Substitutions in a nanobody directed at a KTSC domain-containing protein

The target is a KTSC domain-containing protein, or possibly one domain of it. The site addressed by the nanobody (VHH) binder combines a helical stretch, aromatic residues on nearby strands, and adjoining loops. All structures and binding effects described here are computed, not measured.

Target sequence: MERYRNLSGDSGVEAYEIGDDFVAVRFRHGVVYWYTEASVGARHVAALKRLAQRGQGLSTYISRHADVSGGYARKDPDD

Starting binder sequence: QVQLQESGGGLVQAGGSLRLSCAASERISSFRAFGWYRQAPGKEREFVATILDRYFPDYADSVKGRFTISRDNAKNTVYLQMNSLKPEDTAVYYCAAYGKRGGVVTTYWGQGTQVTVSS

Co-folded model of the target and the binder:
Amino acid sequence: MERYRNLSGDSGVEAYEIGDDFVAVRFRHGVVYWYTEASVGARHVAALKRLAQRGQGLSTYISRHADVSGGYARKDPDD
Amino acid sequence: QVQLQESGGGLVQAGGSLRLSCAASERISSFRAFGWYRQAPGKEREFVATILDRYFPDYADSVKGRFTISRDNAKNTVYLQMNSLKPEDTAVYYCAAYGKRGGVVTTYWGQGTQVTVSS
Repeated sequence: MERYRNLSGDSGVEAYEIGDDFVAVRFRHGVVYWYTEASVGARHVAALKRLAQRGQGLSTYISRHADVSGGYARKDPDD
Repeated sequence: QVQLQESGGGLVQAGGSLRLSCAASERISSFRAFGWYRQAPGKEREFVATILDRYFPDYADSVKGRFTISRDNAKNTVYLQMNSLKPEDTAVYYCAAYGKRGGVVTTYWGQGTQVTVSS
């Protein structure tokens, strides 16, 4: 995974991984959420890629889009 | 059918505190995230707070440091603790729950509870 720059200083996001059709996001506590084009749509995945690489606004985007917050494909560890 | 019911609203003086509760008709563990939104007269509904899972809260800038979202699976309830209330916090507050049903993310809304903050 790539380190999230956390330019705001107050994000709970630690790291991310970008693939062809997904973004995986690791939060503090070690939980990883997978956002795929199949699960949240290509438009959201493109936005998540841009924000992850920017290092700012990623967790805010997830929080403010219910179809992203509720739409992840899976989480690791699973409950 | 999912039902959400807010409680704990009321009239409070500026600087005071209220705790809002949101009770669900299903186990809250069946939902992926919860949110609080508010709507003042003549304004659009605005984001207040969300909690992804039970550990990852996020807040609107206008409420950071004053409001805390939490969930208690044992009590089947989501909370919004509101401290240092200001007249600008006056609104109807809505609980939202986000579930994935049949591959579709569905948002469930409560009926709302009025919060009025007097100067």

Residues are numbered sequentially along each chain, not by an antibody scheme. Initially, CDR1 meets target G70 and Y72, CDR2 reaches from target F27 and Y33 to S63, and CDR3 lies against target A66, D67 and G70. Each round makes substitutions in the parent sequence, the best binder design so far.

Round 1 combines R32->K in CDR1 with D53->N in CDR2, and predicted affinity falls sharply. In the parent, R32 hydrogen-bonds to the backbone of target G70 and Y72, while D53 bonds to target Y33 and forms a salt bridge with target K75. The variant cannot be placed reliably, so its contacts are unknown.

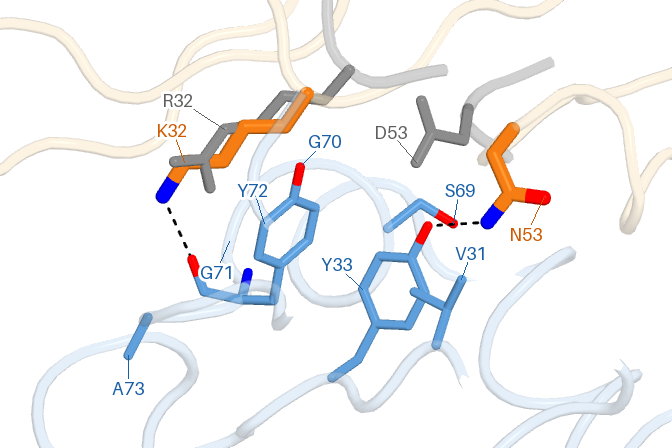
R32->K and D53->N near target Y33, G70 and Y72, with old side chains gray, new ones orange and target residues blue. Throughout, dashed lines are the polar contacts of just the one model drawn; the text follows the consensus of the predictions, so the two can differ.

Round 2 makes L52->M in CDR2 and T106->V in CDR3, and the modelled interface improves. Methionine keeps leucine's contacts with target F27 and Y33 and adds target I62 and S69, perhaps because its flexible chain reaches further. Position 106 has no stable target contact before or after, although an indirect contribution is possible. Both substitutions are carried forward.

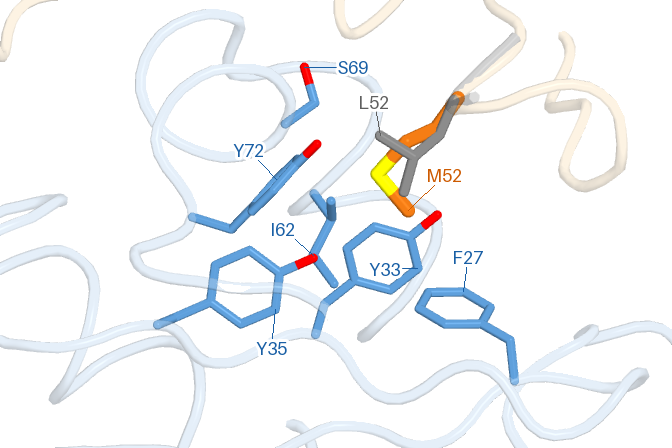
L52->M among target F27, Y33, I62 and S69.

In round 3, Y59->P in CDR2 with Y98->W in CDR3 is predicted to be deleterious. Proline loses a glancing contact with target R64, and tryptophan rests on target A66 as tyrosine did. The larger ring gains no partner, and proline may distort the binder's backbone. The parent is retained.

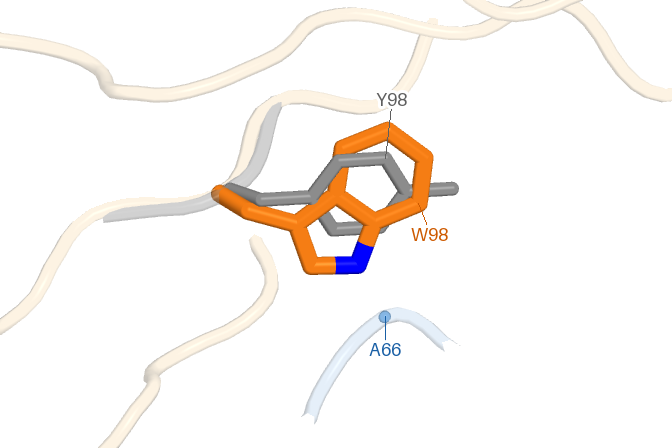
Y98->W beside target A66.

Round 4 pairs Y55->Q in CDR2 with K100->V in CDR3, giving a much poorer predicted binder. Glutamine stays against target H29 and adds a hydrogen bond to it. Lysine brushed target S39, G70, G71 and Y72, whereas valine grazes only G70. The new bond apparently cannot offset losing the aromatic ring, the long lysine, or both, and neither change is kept.

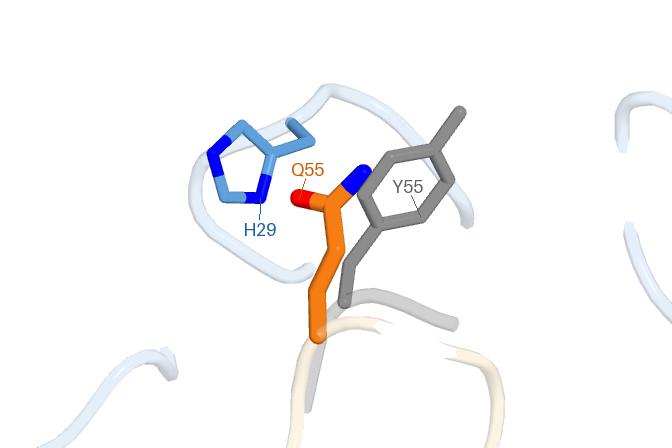
Y55->Q beside target H29.

With R32->N in CDR1 and P57->T in CDR2, predicted affinity rises in round 5. Asparagine still lies against target G70 and Y72 and bonds to the G70 backbone, while a hydrogen bond to Y72 replaces arginine's bond to that residue's backbone. Position 57 makes no lasting contact. Binder A33 gains target S69 and D53 gains a bond to target H29, though D53 loses its salt bridge and M52 leaves target F27 and I62. The shorter side chain or the removal of proline may let the loops settle differently. Both substitutions enter the parent sequence.

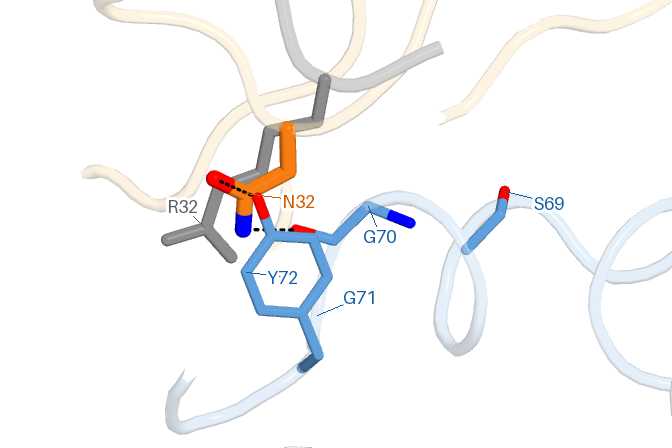
R32->N against target S69, G70, G71 and Y72.

Round 6 introduces D58->G in CDR2 and G99->K in CDR3, and the modelled interface deteriorates. Aspartate bonded to target S63 and paired with the positive charge of target R64, whereas glycine only skims S63. Position 99 loses its light touch on target G70, and binder N32 loses its bond to target Y72. Either substitution could be responsible, and both are dropped.

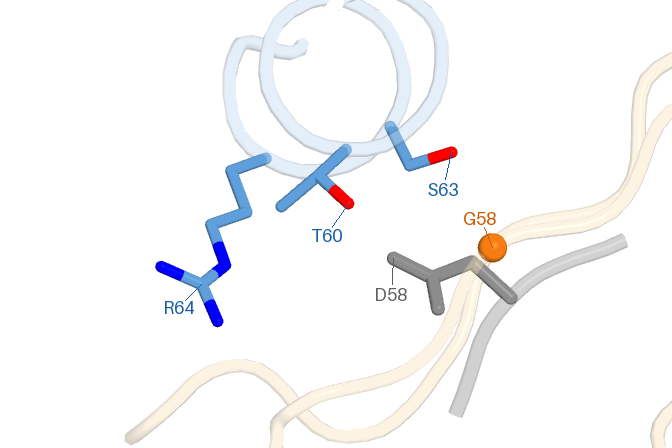
D58->G near target T60, S63 and R64.

Round 7 makes N32->R and D58->S, and predicted affinity is far lower. Arginine recovers its original backbone bonds, but binder A33 leaves target S69 and binder K100 leaves target G71. Serine merely brushes target S59, T60 and S63, without aspartate's hydrogen bond or salt bridge. Losses in separate parts of the site plausibly add up, and the parent stands.

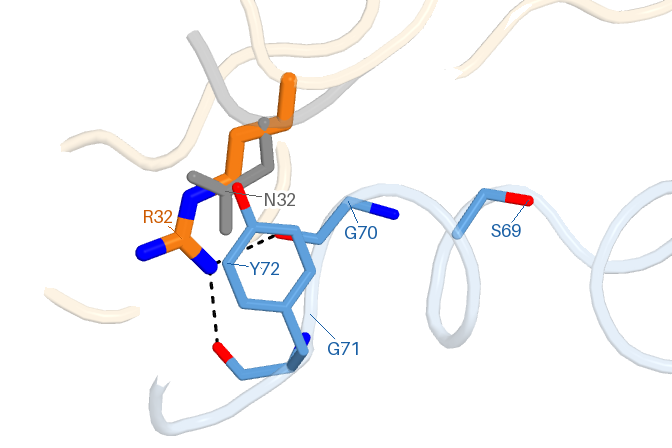
N32->R against target S69, G70, G71 and Y72.

In round 8, R54->E in CDR2 with Y98->M in CDR3 is predicted to be beneficial. Position 54 has no persistent target contact in either form, and methionine sits on target A66 just as tyrosine did. The contacts therefore do not explain the gain, although altered charge or a more adaptable side chain might. This variant becomes the parent sequence.

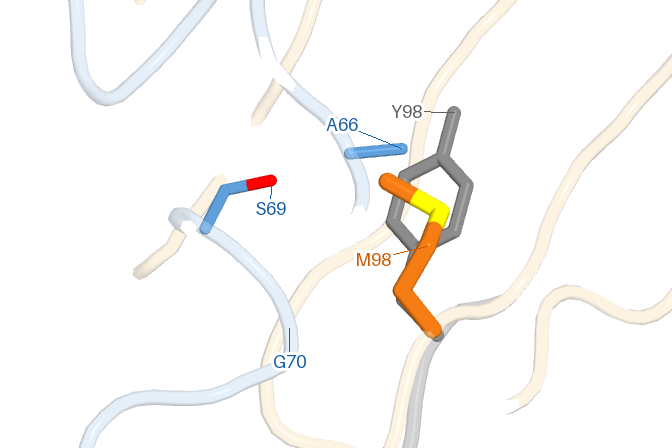
Y98->M near target A66, S69 and G70.

Round 9 changes adjacent CDR2 residues, Y55->V and F56->Y, and predicted affinity falls steeply. Valine still touches target H29, but binder D53 loses its hold on that histidine. Phenylalanine lay against target F27, Y33, S59 and I62; tyrosine keeps F27 and bonds to S59, but gives up Y33 and I62. Its hydroxyl may suit this largely nonpolar patch poorly. The pair is discarded.

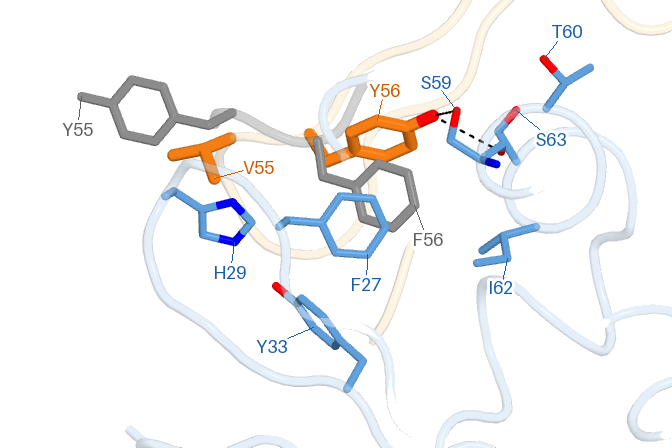
F56->Y and Y55->V among target F27, H29, Y33, S59 and I62.

D58->G and K100->L together yield a poorer predicted binder in round 10. Glycine again forfeits aspartate's polar contacts, although binder D61 now pairs with target R64. Leucine keeps lysine's contact with target G71 and adds target S39, but the hydrogen bond to the target Y72 backbone disappears. The parent is unchanged.

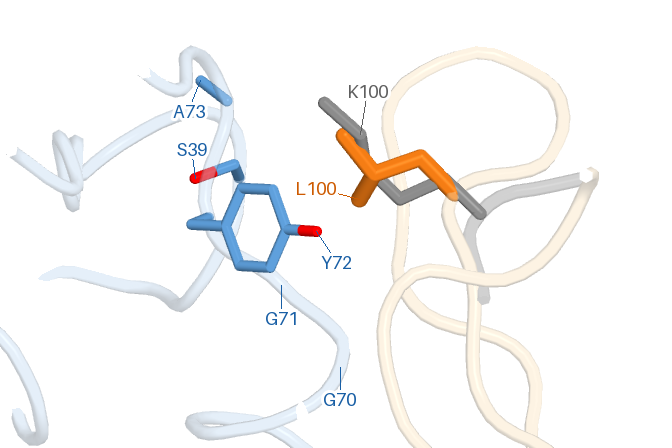
K100->L near target S39, G71 and Y72.

Round 11 brings Y55->R and M98->E, which are predicted to be strongly deleterious. The parent residues rest on target H29 and A66, respectively, and the variant has no dependable modelled arrangement. Placing a carboxylate against alanine could be costly, as could losing the tyrosine ring. Neither substitution is adopted.

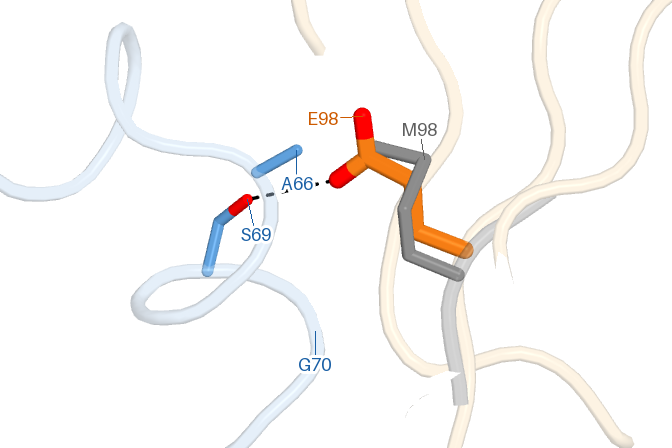
M98->E near target A66, S69 and G70.

In round 12, F31->I in CDR1 with D58->G is predicted to be roughly neutral. Neither residue at position 31 engages the target consistently. The bonds from D58 to target S63 and R64 vanish, as does the binder Y59 backbone bond to R64. In possible compensation, binder F47 reaches target S63 and the N32 backbone bonds to target Y72. The parent is kept.

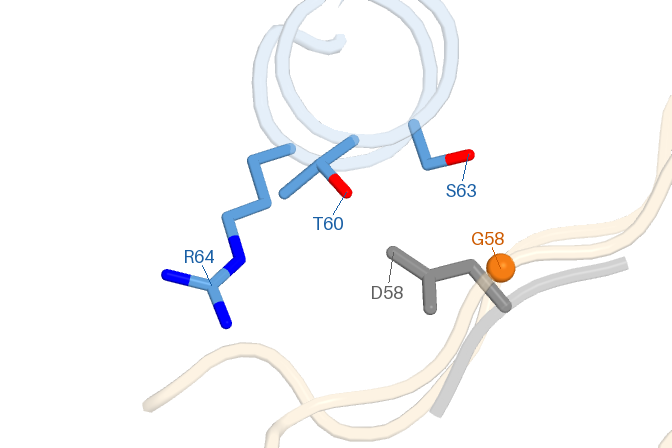
D58->G beside target T60, S63 and R64.

Round 13 combines Y55->N with V105->W in CDR3, and the modelled interface deteriorates greatly. Tyrosine contacted target H29, and valine fitted against target D67 and G70. Tryptophan may be too bulky there, but without a trustworthy model of the variant complex this is conjecture. Both are set aside.

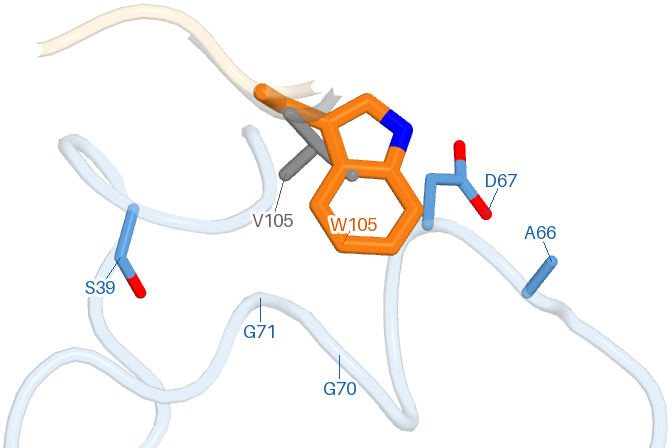
V105->W near target A66, D67 and G70.

With F31->I and K100->L in round 14, predicted affinity is lower, and the parent remains. Position 31 still lacks a stable contact, while leucine touches target G71 without lysine's bond to the target Y72 backbone. Since F31->I with D58->G is about neutral, yet each fares worse with K100->L, the leucine is the likeliest cause.

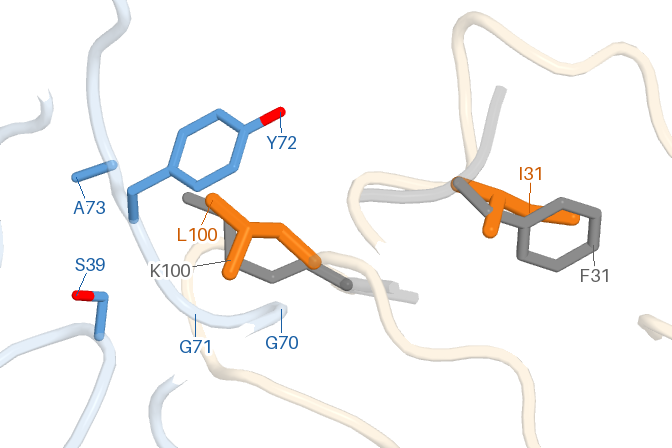
K100->L and F31->I with target S39, G70, G71 and Y72.

Round 15 makes D58->H and K100->S, producing a far poorer predicted binder. Histidine bonds to target T60 and touches target S63, but loses the bond to S63 and the salt bridge to target R64. Serine only grazes target G70, abandoning target G71 and Y72. The new bond seems insufficient to cover these losses, and the pair is not retained.

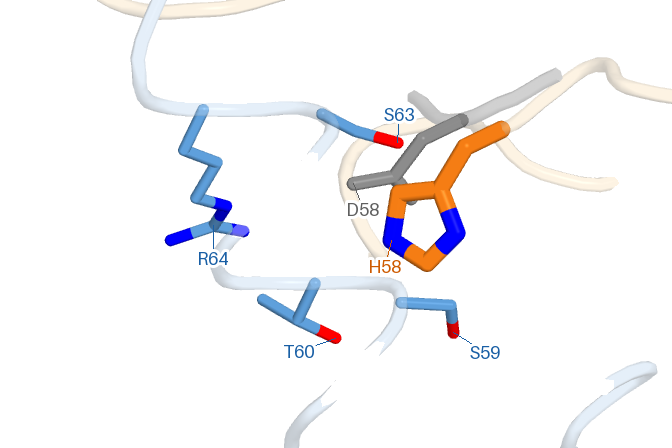
D58->H among target S59, T60, S63 and R64.

In round 16, D53->R accompanies Y55->W, and predicted affinity falls markedly. In the parent, D53 bonds to target H29 and Y33, and Y55 leans on the same histidine. The variant's placement is too uncertain to assign contacts, though charge reversal and added bulk could each disrupt this cluster. The parent is again retained.

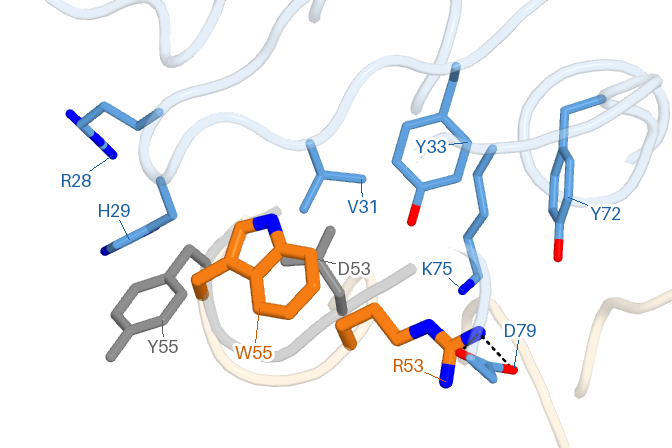
D53->R and Y55->W near target H29, Y33, K75 and D79.

The best design overall is that of round 8, carrying R32->N, L52->M, R54->E, P57->T, Y98->M and T106->V. Its predicted affinity is far higher than that of the starting sequence, and its interface is modelled with confidence.

Final binder sequence: QVQLQESGGGLVQAGGSLRLSCAASERISSFNAFGWYRQAPGKEREFVATIMDEYFTDYADSVKGRFTISRDNAKNTVYLQMNSLKPEDTAVYYCAAMGKRGGVVVTYWGQGTQVTVSS

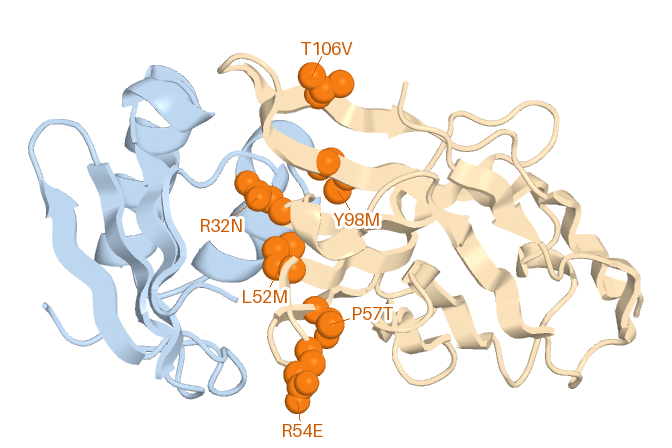
The final complex, with the target pale blue, the binder pale orange and side chains that differ from the start as orange spheres.

The predictions favor a binder that covers target F27, Y33 and I62 with nonpolar side chains, here M52 and F56, and meets target H29 with a small acid at position 53 and tyrosine at 55. Along target G70 to Y72, they favor hydrogen-bonding residues, a short asparagine at binder position 32 and a long lysine at 100. Against the helical stretch, binder M98 and V105 supply nonpolar contacts of moderate size, while D58 engages target S63 and R64, although glycine there is tolerated in one pairing.

The predictions disfavor replacing binder Y55, D53 or K100, and every variant lacking Y55 fares much worse. They also suggest avoiding a hydroxyl on the ring at 56, tryptophan or glutamate at 98, and tryptophan at 105. Because all substitutions come in pairs, these preferences for individual positions remain inferences.